Researcher: The target is the serine/threonine-protein kinase BtrW: MADSIRLDCIATESDVRDLLIDLRARLLAATLSVEDCGTIEIALAEALNNIVEHAFPSDAPGRIALRLHLSPARLRCELRDQGTALPGLAPPDSSLPELTGPPETLPEGGFGWSLIRTLTERLHYERHDGENRLTLEFNLRPS

The starting binder is an antibody Fv: VH: QVQLVQSGAEVKKPGASVKVSCKAFGYTFTRYYIHWVRQAPGQGLEWVGWILSFSGFTNYAQKFQGRVTMTRDTSISTAYMELSRLRSDDTAVYYCARIDKKRTSLDIWGQGTMVTVSS VL: DIQMTQSPSSVSASVGDRVTIACRASESIGNNLNWYQQRPGKAPQLLIYAASNLHSGVPSRFSGSGSGTDFTLTINSLQPEDFATYYCQQLDPLKSTFGGGTKLEIK

Computed backbone of the complex, before any changes:
Amino acid sequence: MADSIRLDCIATESDVRDLLIDLRARLLAATLSVEDCGTIEIALAEALNNIVEHAFPSDAPGRIALRLHLSPARLRCELRDQGTALPGLAPPDSSLPELTGPPETLPEGGFGWSLIRTLTERLHYERHDGENRLTLEFNLRPS
Amino acid sequence: QVQLVQSGAEVKKPGASVKVSCKAFGYTFTRYYIHWVRQAPGQGLEWVGWILSFSGFTNYAQKFQGRVTMTRDTSISTAYMELSRLRSDDTAVYYCARIDKKRTSLDIWGQGTMVTVSS
Amino acid sequence: DIQMTQSPSSVSASVGDRVTIACRASESIGNNLNWYQQRPGKAPQLLIYAASNLHSGVPSRFSGSGSGTDFTLTINSLQPEDFATYYCQQLDPLKSTFGGGTKLEIK
Repeated sequence: MADSIRLDCIATESDVRDLLIDLRARLLAATLSVEDCGTIEIALAEALNNIVEHAFPSDAPGRIALRLHLSPARLRCELRDQGTALPGLAPPDSSLPELTGPPETLPEGGFGWSLIRTLTERLHYERHDGENRLTLEFNLRPS
Repeated sequence: QVQLVQSGAEVKKPGASVKVSCKAFGYTFTRYYIHWVRQAPGQGLEWVGWILSFSGFTNYAQKFQGRVTMTRDTSISTAYMELSRLRSDDTAVYYCARIDKKRTSLDIWGQGTMVTVSS
Repeated sequence: DIQMTQSPSSVSASVGDRVTIACRASESIGNNLNWYQQRPGKAPQLLIYAASNLHSGVPSRFSGSGSGTDFTLTINSLQPEDFATYYCQQLDPLKSTFGGGTKLEIK
């Protein structure tokens, strides 16, 4: 039976940083290696920051839910929020085409999403009933 | 006006450490990565590493691993690079530059900080 | 690491000339290639991002082209202020690599 870990926060920079501290403690307690913890933390920090920056008005932040499903060789992370959907209803690729117009109209992508894709085995986004769900999967090193 | 302003020139002896600051103006500091790039006199550009201003996570070029530490203070929109156990071939101009996490280019650079390592 | 090779290492040209600078990646990088200009004594400045897009404020005499492994920077109608060293860069999210630079000198 795979264990499930749940973490929640308000979509603010400070609450996300607190969640990431708790996340590291939970991953180490589950005996993940320091290297795997680092990879997972960087990828989730980027994903959580995107929610903080994009999904909610800055004066009315919503809630973020993170669920972790740990198995011997894999960690599956699910981020959920009820904020604004990702443009194009998909995680962007790392390439940036011609970029014109105000920053708020630019396509999602670039350095941060390229980092997430590089650090994850699988990345999947879906939007259903007003909820964003981003799934990040990581292969774990044998201990 | 969007800009990065770095601390002033430093003269150090071999074996010492130096800490260069990079203060951001005119934009949301936590939205960007700060990259550090150095240039020895008469030489090309050399990437040192980056820090994500939001989280404080870092990634360093292997050449500097163990000798460089990058930090930031989000309350004053400032990034720092500290290089320890200095030697004469660390003499260079050290630049900070920002990259939007939604982009792939260093669009704003600091003016550079000359670090001279001599006895 | 992805190696970035620039050629030529230096070039002499006259005002009004057309100059082309090449950059080659050791493996395909798609269009993830930037060009920077560094005037003597100054910090580098972004010229071109994503291989072919001019950064805001860059004169239209600059253009970039290429994809995959082979890229070029072209300067049409060279001006005196274009004396500088030009660097290409690929920006891997875990590692970054600059080309060795091309110094442009006016005859």

Where do they meet?

Modeller: All structures and binding effects here are computed, not measured. Binder residues are labelled heavy or light, and numbering runs sequentially along each chain. The site combines helices and loops. Target Phe111 and Leu115 form a hydrophobic patch that both antibody chains contact, while target Glu13, Glu46, Glu53 and Glu108 take hydrogen bonds or salt bridges from the heavy loops.

Researcher: Light Gly30, in CDR-L1, has no stable contact. Should I prioritize p.Gly30Lys when choosing which binders to make?

Modeller: No particular reason; predicted binding is about the same, so the starting design stays. The lysine reaches target Ser95, but that loop contact seems to add little.

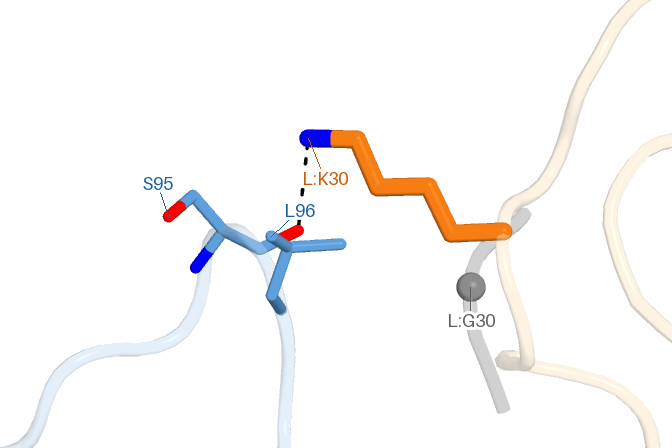
Light p.Gly30Lys beside target Ser95 and Leu96, with the old residue gray, the new one orange and the target's residues blue. Only one of the repeated predictions is pictured each time, with dashes for its possible hydrogen bonds; only those that persist from model to model count as bonds in the text.

Researcher: Heavy Phe57, in CDR-H2, rests on target Glu41, Ile42 and Ala45, and heavy Ile99, in CDR-H3, on target Phe111. How does heavy p.Phe57Leu + heavy p.Ile99Leu + light p.Gly30Lys look for binding?

Modeller: Promising: predicted binding improves, making this the best design so far. Heavy Leu57 keeps target Glu41 and Ile42, heavy Leu99 keeps target Phe111, and light Lys30 meets target Ser95. Heavy Lys101 gains a salt bridge to target Glu46 and, with heavy Thr104, settles against target Phe111. The light swap is neutral alone, which points to the heavy swaps without separating them.

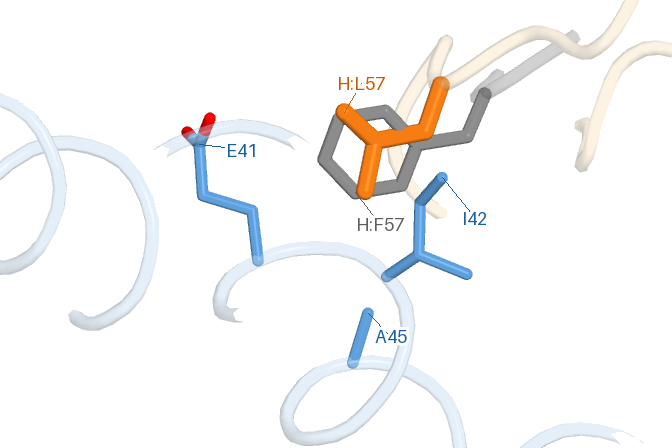
Heavy p.Phe57Leu with target Glu41, Ile42 and Ala45.

Researcher: In that design, heavy Thr30 of CDR-H1 hydrogen-bonds to target Glu13. Predict the effect of p.Thr30Tyr on complex formation.

Modeller: It is predicted to be disfavoured, so threonine stays. Tyrosine keeps the bond, but heavy Phe54 loses contact with target Glu13, and heavy Lys101 loses its backbone hydrogen bond to target Phe111. Accommodating the ring may disturb the wider fit.

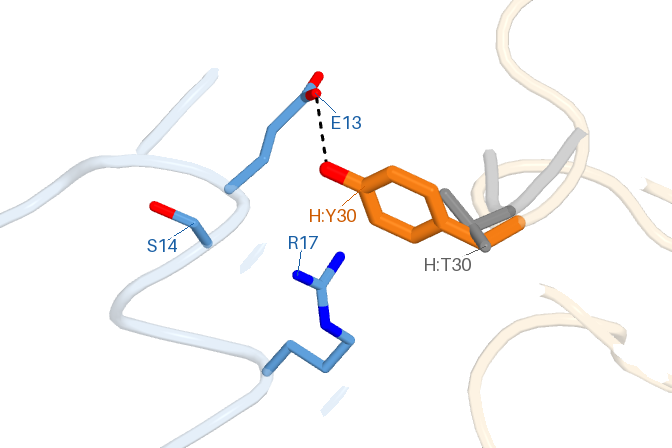
Heavy p.Thr30Tyr near target Glu13, Ser14 and Arg17, with the old binder overlaid on the new pose.

Researcher: Heavy Lys102, in CDR-H3, forms a salt bridge with target Glu108. Suppose it changes along with the residues facing target Glu13, Glu41 and Ile42. Is binding better with heavy p.Thr30Met + p.Leu57Arg + p.Lys102Trp?

Modeller: No, it is predicted to be far worse, and the mutant is set aside. Its placement is too uncertain to read contacts from. Tryptophan cannot keep the salt bridge, which may contribute, but no single swap can be blamed.

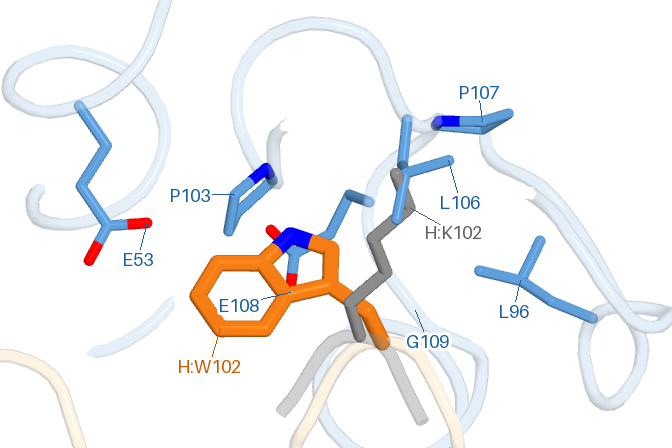
Heavy p.Lys102Trp with target residues including Leu106, Pro107 and Glu108.

Researcher: Heavy Thr104, in CDR-H3, lies against target Phe111. So if I introduce p.Thr104Ser, does binding go down?

Modeller: No, it is expected to hold steady, and threonine is retained. Serine hydrogen-bonds to the backbone of target Phe111, perhaps making up for the lost packing.

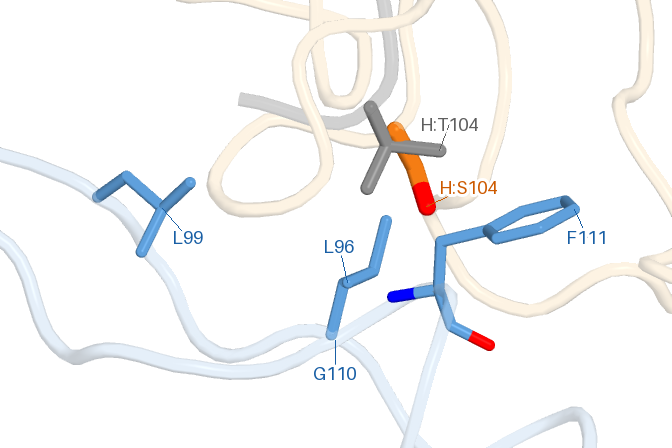
Heavy p.Thr104Ser with target Leu96, Leu99, Gly110 and Phe111.

Researcher: Light Pro93, in CDR-L3, nestles against target Phe111, Ser114 and Leu115. Should I prioritize p.Pro93Leu?

Modeller: No, deprioritize it; predicted binding falls sharply. No reliable pose emerges, but leucine is plausibly too large for a position so close to the target helix.

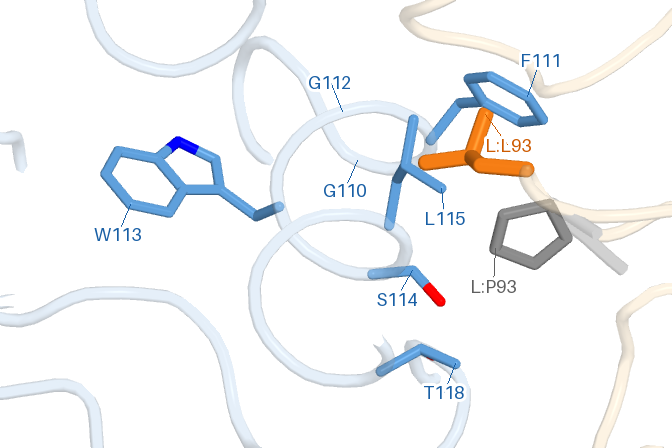
Light p.Pro93Leu overlaid on the earlier design's pose, near target Phe111, Ser114 and Leu115.

Researcher: Heavy Tyr33, in CDR-H1, hydrogen-bonds to target Glu46 and contacts target Phe111 and Leu115. Light Asn32, in CDR-L1, grazes target Leu96, and light Leu91, in CDR-L3, meets target Phe111. How does heavy p.Tyr33Phe + light p.Asn32Leu + light p.Leu91Phe look?

Modeller: Poor; modelled binding deteriorates greatly, so none is kept. The binder shifts, and neither new light residue holds a contact. Heavy Phe33 touches target Ile42 and Leu115 but lacks the hydroxyl for target Glu46. Losing that bond and much of the packing around target Phe111 probably matters, though the swaps' shares are unknown.

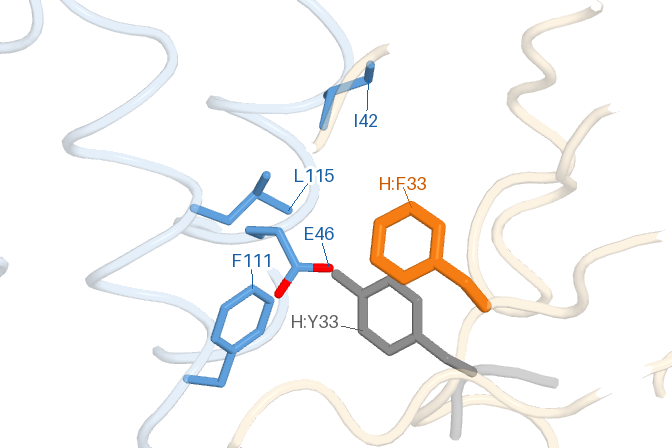
Heavy p.Tyr33Phe with target Ile42, Glu46, Phe111 and Leu115.

Researcher: Return to heavy Lys102, the partner of target Glu108. Predict the outcome of p.Lys102Glu alone.

Modeller: Complex formation is predicted to be disfavoured, so lysine stays. The salt bridge goes and the pose moves, with the glutamate touching target Gly110 and bonding to the backbone of target Gly112. Heavy Thr30 and Arg31 also lose their bonds to target Glu13. A negative charge likely suits this acidic neighbourhood poorly.

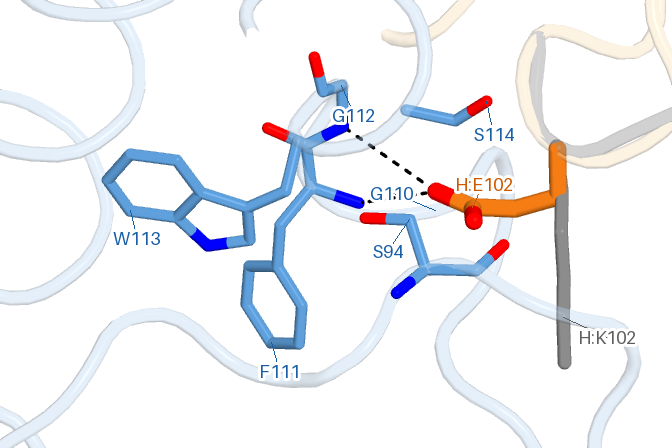
Heavy p.Lys102Glu near target Gly110, Phe111 and Gly112, with the old binder overlaid on the new pose.

Researcher: Heavy Thr58, in CDR-H2, only brushes target Ile42. Does the antibody bind better with p.Thr58Ala?

Modeller: Yes, better in the prediction, and this becomes the best design so far. Alanine makes the same marginal contact. Elsewhere, heavy Thr104 gains a hydrogen bond to the backbone of target Phe111, while heavy Lys101 stops packing against that residue. The contacts don't clearly explain the gain.

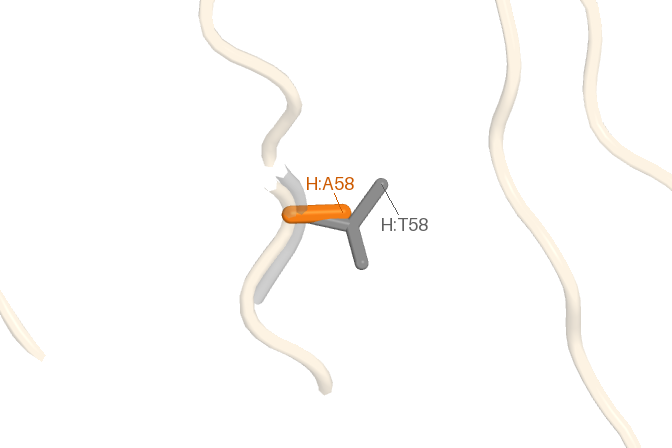
Heavy p.Thr58Ala, with no target residue near enough to draw.

Researcher: Heavy Arg31, in CDR-H1, pairs with target Glu13 and touches target Glu53. Heavy Phe54, in CDR-H2, contacts target Glu13, Val16, Arg17 and Asn49, and heavy Leu99 meets target Phe111. If I introduce heavy p.Arg31Lys + p.Phe54Trp + p.Leu99Val, does binding go down?

Modeller: Yes, predicted binding drops steeply, and the mutant is discarded. In an altered pose, heavy Lys31 pairs with target Glu53, and heavy Trp54 lies on target Val16, Ala45 and Asn49. Heavy Val99 and Trp50 lose hold of target Phe111, and heavy Lys101 loses its bridge to target Glu46. Those losses may explain the drop, but no swap is isolated.

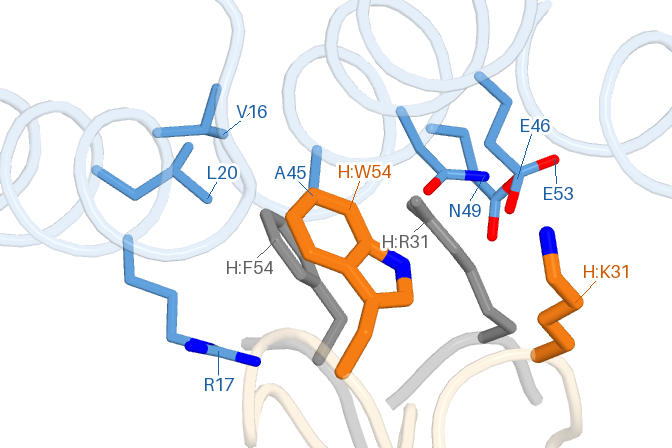
Heavy p.Phe54Trp + p.Arg31Lys with target residues including Val16, Arg17, Asn49 and Glu53.

Researcher: Heavy Arg103, in CDR-H3, skims target Leu96, Pro103 and Leu106. Should I prioritize p.Arg103Glu?

Modeller: No particular reason; computed binding is essentially unchanged, and arginine stays. Glutamate finds no lasting contact. Unlike heavy Lys102, this residue has no salt bridge to lose, which may be why it tolerates charge reversal.

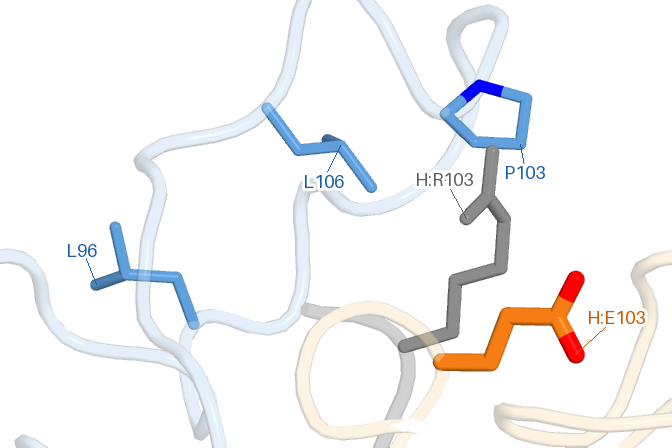
Heavy p.Arg103Glu with target Leu96, Pro103 and Leu106.

Researcher: Light Leu94, in CDR-L3, sits against target Leu115, Thr118 and Leu119. How does p.Leu94Phe look for binding?

Modeller: Poor; predicted binding deteriorates severely, so leucine remains. The mutant cannot be placed with confidence. This helical surface may lack room for a rigid ring, however hydrophobic.

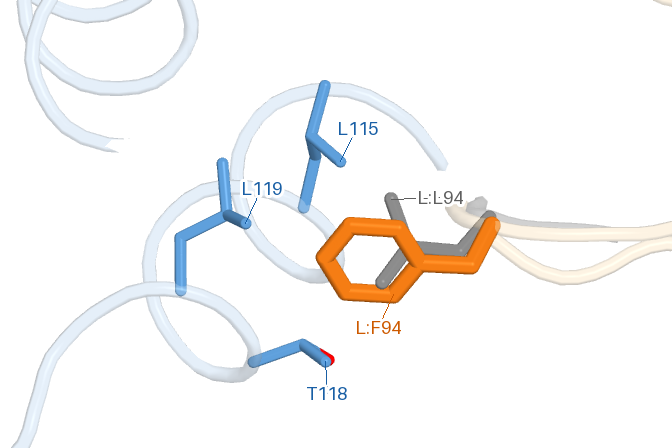
Light p.Leu94Phe with target Leu115, Thr118 and Leu119.

Researcher: Heavy Leu57 touches target Glu41 and Ile42. Predict the effect of p.Leu57His on complex formation.

Modeller: It is predicted to be favoured, and this mutant is now the best design so far. Histidine keeps both contacts and adds a hydrogen bond to target Glu41, while heavy Leu52 comes against target Ala45. A ring that both packs and donates a hydrogen bond seems to suit this mixed surface, even though heavy Lys101 loses its bridge to target Glu53.

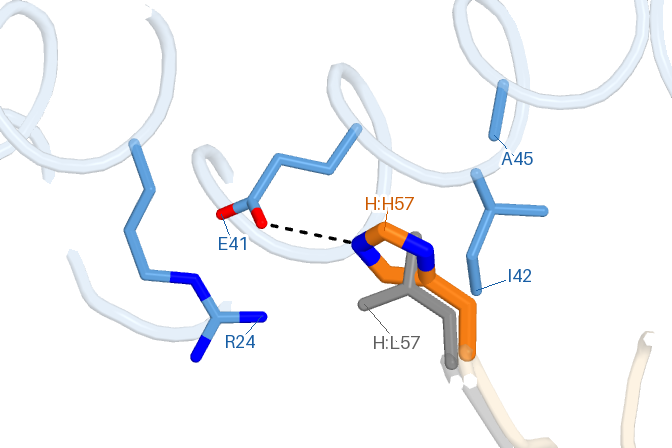
Heavy p.Leu57His with target Arg24, Glu41, Ile42 and Ala45.

Researcher: Light Leu91 leans on target Phe111. Does the antibody bind better with p.Leu91Glu?

Modeller: No, it is expected to bind worse, so leucine is kept. Glutamate still touches target Phe111, but probably pays for shielding its charge from water beside a nonpolar ring.

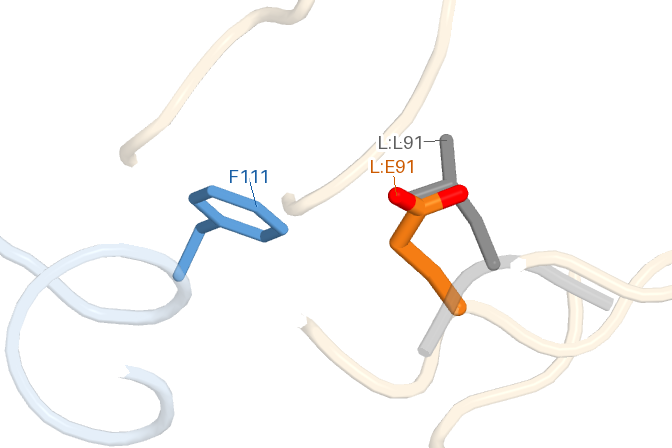
Light p.Leu91Glu with target Phe111.

Researcher: Heavy His57 bonds to target Glu41 and contacts target Ile42. If I restore the starting residue with p.His57Phe, does binding go down?

Modeller: Yes, modelled binding drops, and histidine stays. Phenylalanine covers target Glu41, Ile42 and Ala45 but cannot make the hydrogen bond, and heavy Leu52 loses target Ala45. That suggests histidine offers more than an aromatic surface.

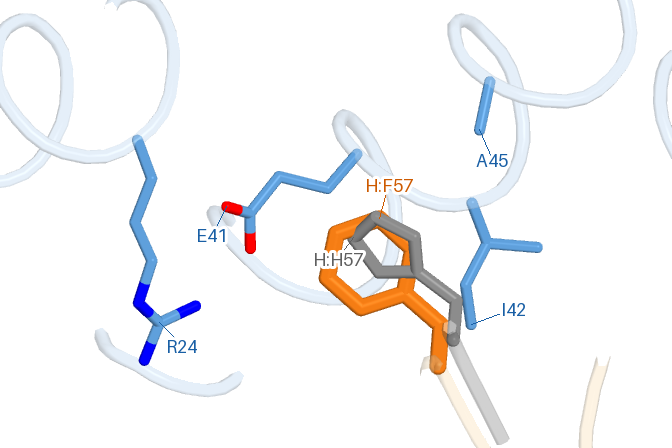
Heavy p.His57Phe with target Arg24, Glu41, Ile42 and Ala45.

Researcher: Heavy Arg31 now rests on target Glu53, heavy Ser55 in CDR-H2 grazes target Leu20 and Ala45, and light Leu91 meets target Phe111. Should I prioritize heavy p.Arg31Phe + heavy p.Ser55Thr + light p.Leu91Arg?

Modeller: No, deprioritize it; predicted binding falls a long way. Heavy Phe31 only skims target Glu13, Asn49 and Glu53, heavy Thr55 stays peripheral, and light Arg91 has no stable contact. Removing a positive charge near target acids and replacing a hydrophobic partner of target Phe111 could both contribute.

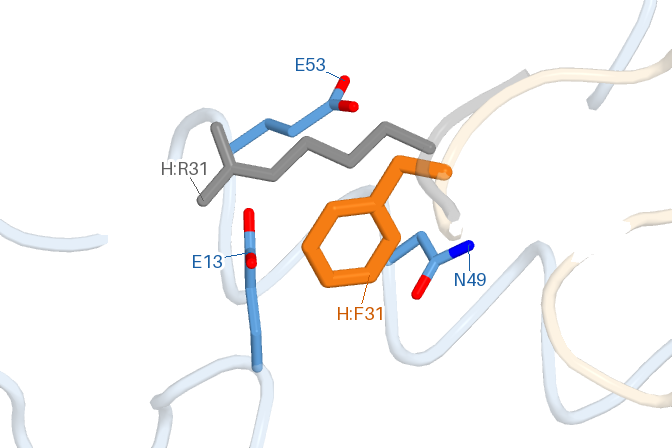
Heavy p.Arg31Phe near target Glu13, Asn49 and Glu53, with the old binder overlaid on the new pose.

Researcher: Light Pro93 still contacts target Phe111, Ser114 and Leu115. How does p.Pro93Ala look?

Modeller: Unremarkable, with predicted binding about the same, so proline stays. Alanine keeps those contacts, although light Leu91 slips off target Phe111. Given the result with leucine here, small size appears to matter more than the proline ring.

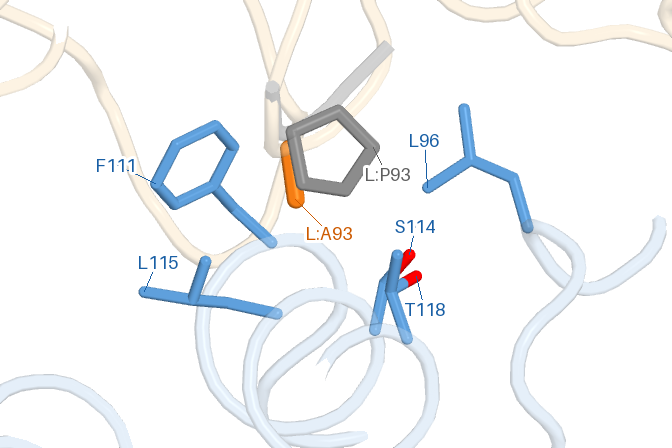
Light p.Pro93Ala with target residues including Phe111, Ser114 and Leu115.

Researcher: Which design is best overall?

Modeller: The one carrying heavy p.Phe57His + heavy p.Thr58Ala + heavy p.Ile99Leu + light p.Gly30Lys. It is predicted to bind far better than the start, with a confidently modelled interface. Its sequence is: VH: QVQLVQSGAEVKKPGASVKVSCKAFGYTFTRYYIHWVRQAPGQGLEWVGWILSFSGHANYAQKFQGRVTMTRDTSISTAYMELSRLRSDDTAVYYCARLDKKRTSLDIWGQGTMVTVSS VL: DIQMTQSPSSVSASVGDRVTIACRASESIKNNLNWYQQRPGKAPQLLIYAASNLHSGVPSRFSGSGSGTDFTLTINSLQPEDFATYYCQQLDPLKSTFGGGTKLEIK

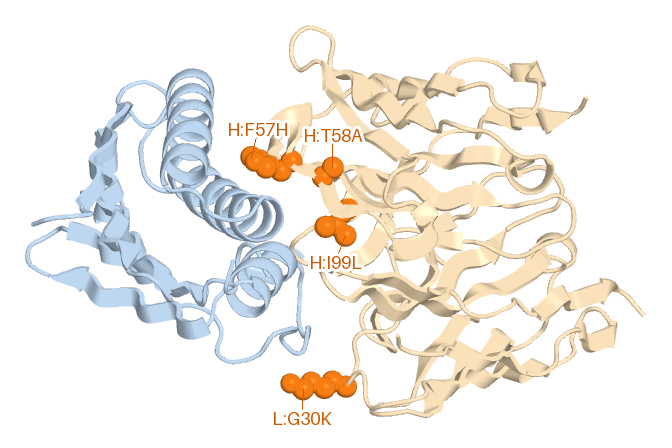
The final complex, with the target pale blue, the binder pale orange and side chains that differ from the start as orange spheres.

Researcher: What does this target want from a binder?

Modeller: The predictions favour a closely fitted hydrophobic surround for target Phe111 and Leu115: aromatic heavy Tyr33 and Trp50, leucines at heavy 99, light 91 and light 94, and a small residue at light 93. Heavy Phe54 covers a separate patch around target Val16.

They also favour polar partners for the target's glutamates: heavy Thr30 for Glu13, heavy His57 for Glu41, heavy Tyr33 and Lys101 for Glu46, and heavy Lys102 for Glu108. Support for heavy 33, 50, 54, 99 and 101 comes only from contacts or combined swaps. Alanine is preferred to threonine at heavy 58 for unclear reasons, while light 30, heavy 103 and heavy 104 tolerate the swaps tried.

The predictions argue against extra bulk at light 93, light 94 or heavy 30, a charge at light 91, an acid at heavy 102, and giving up the hydrogen bond at heavy 57.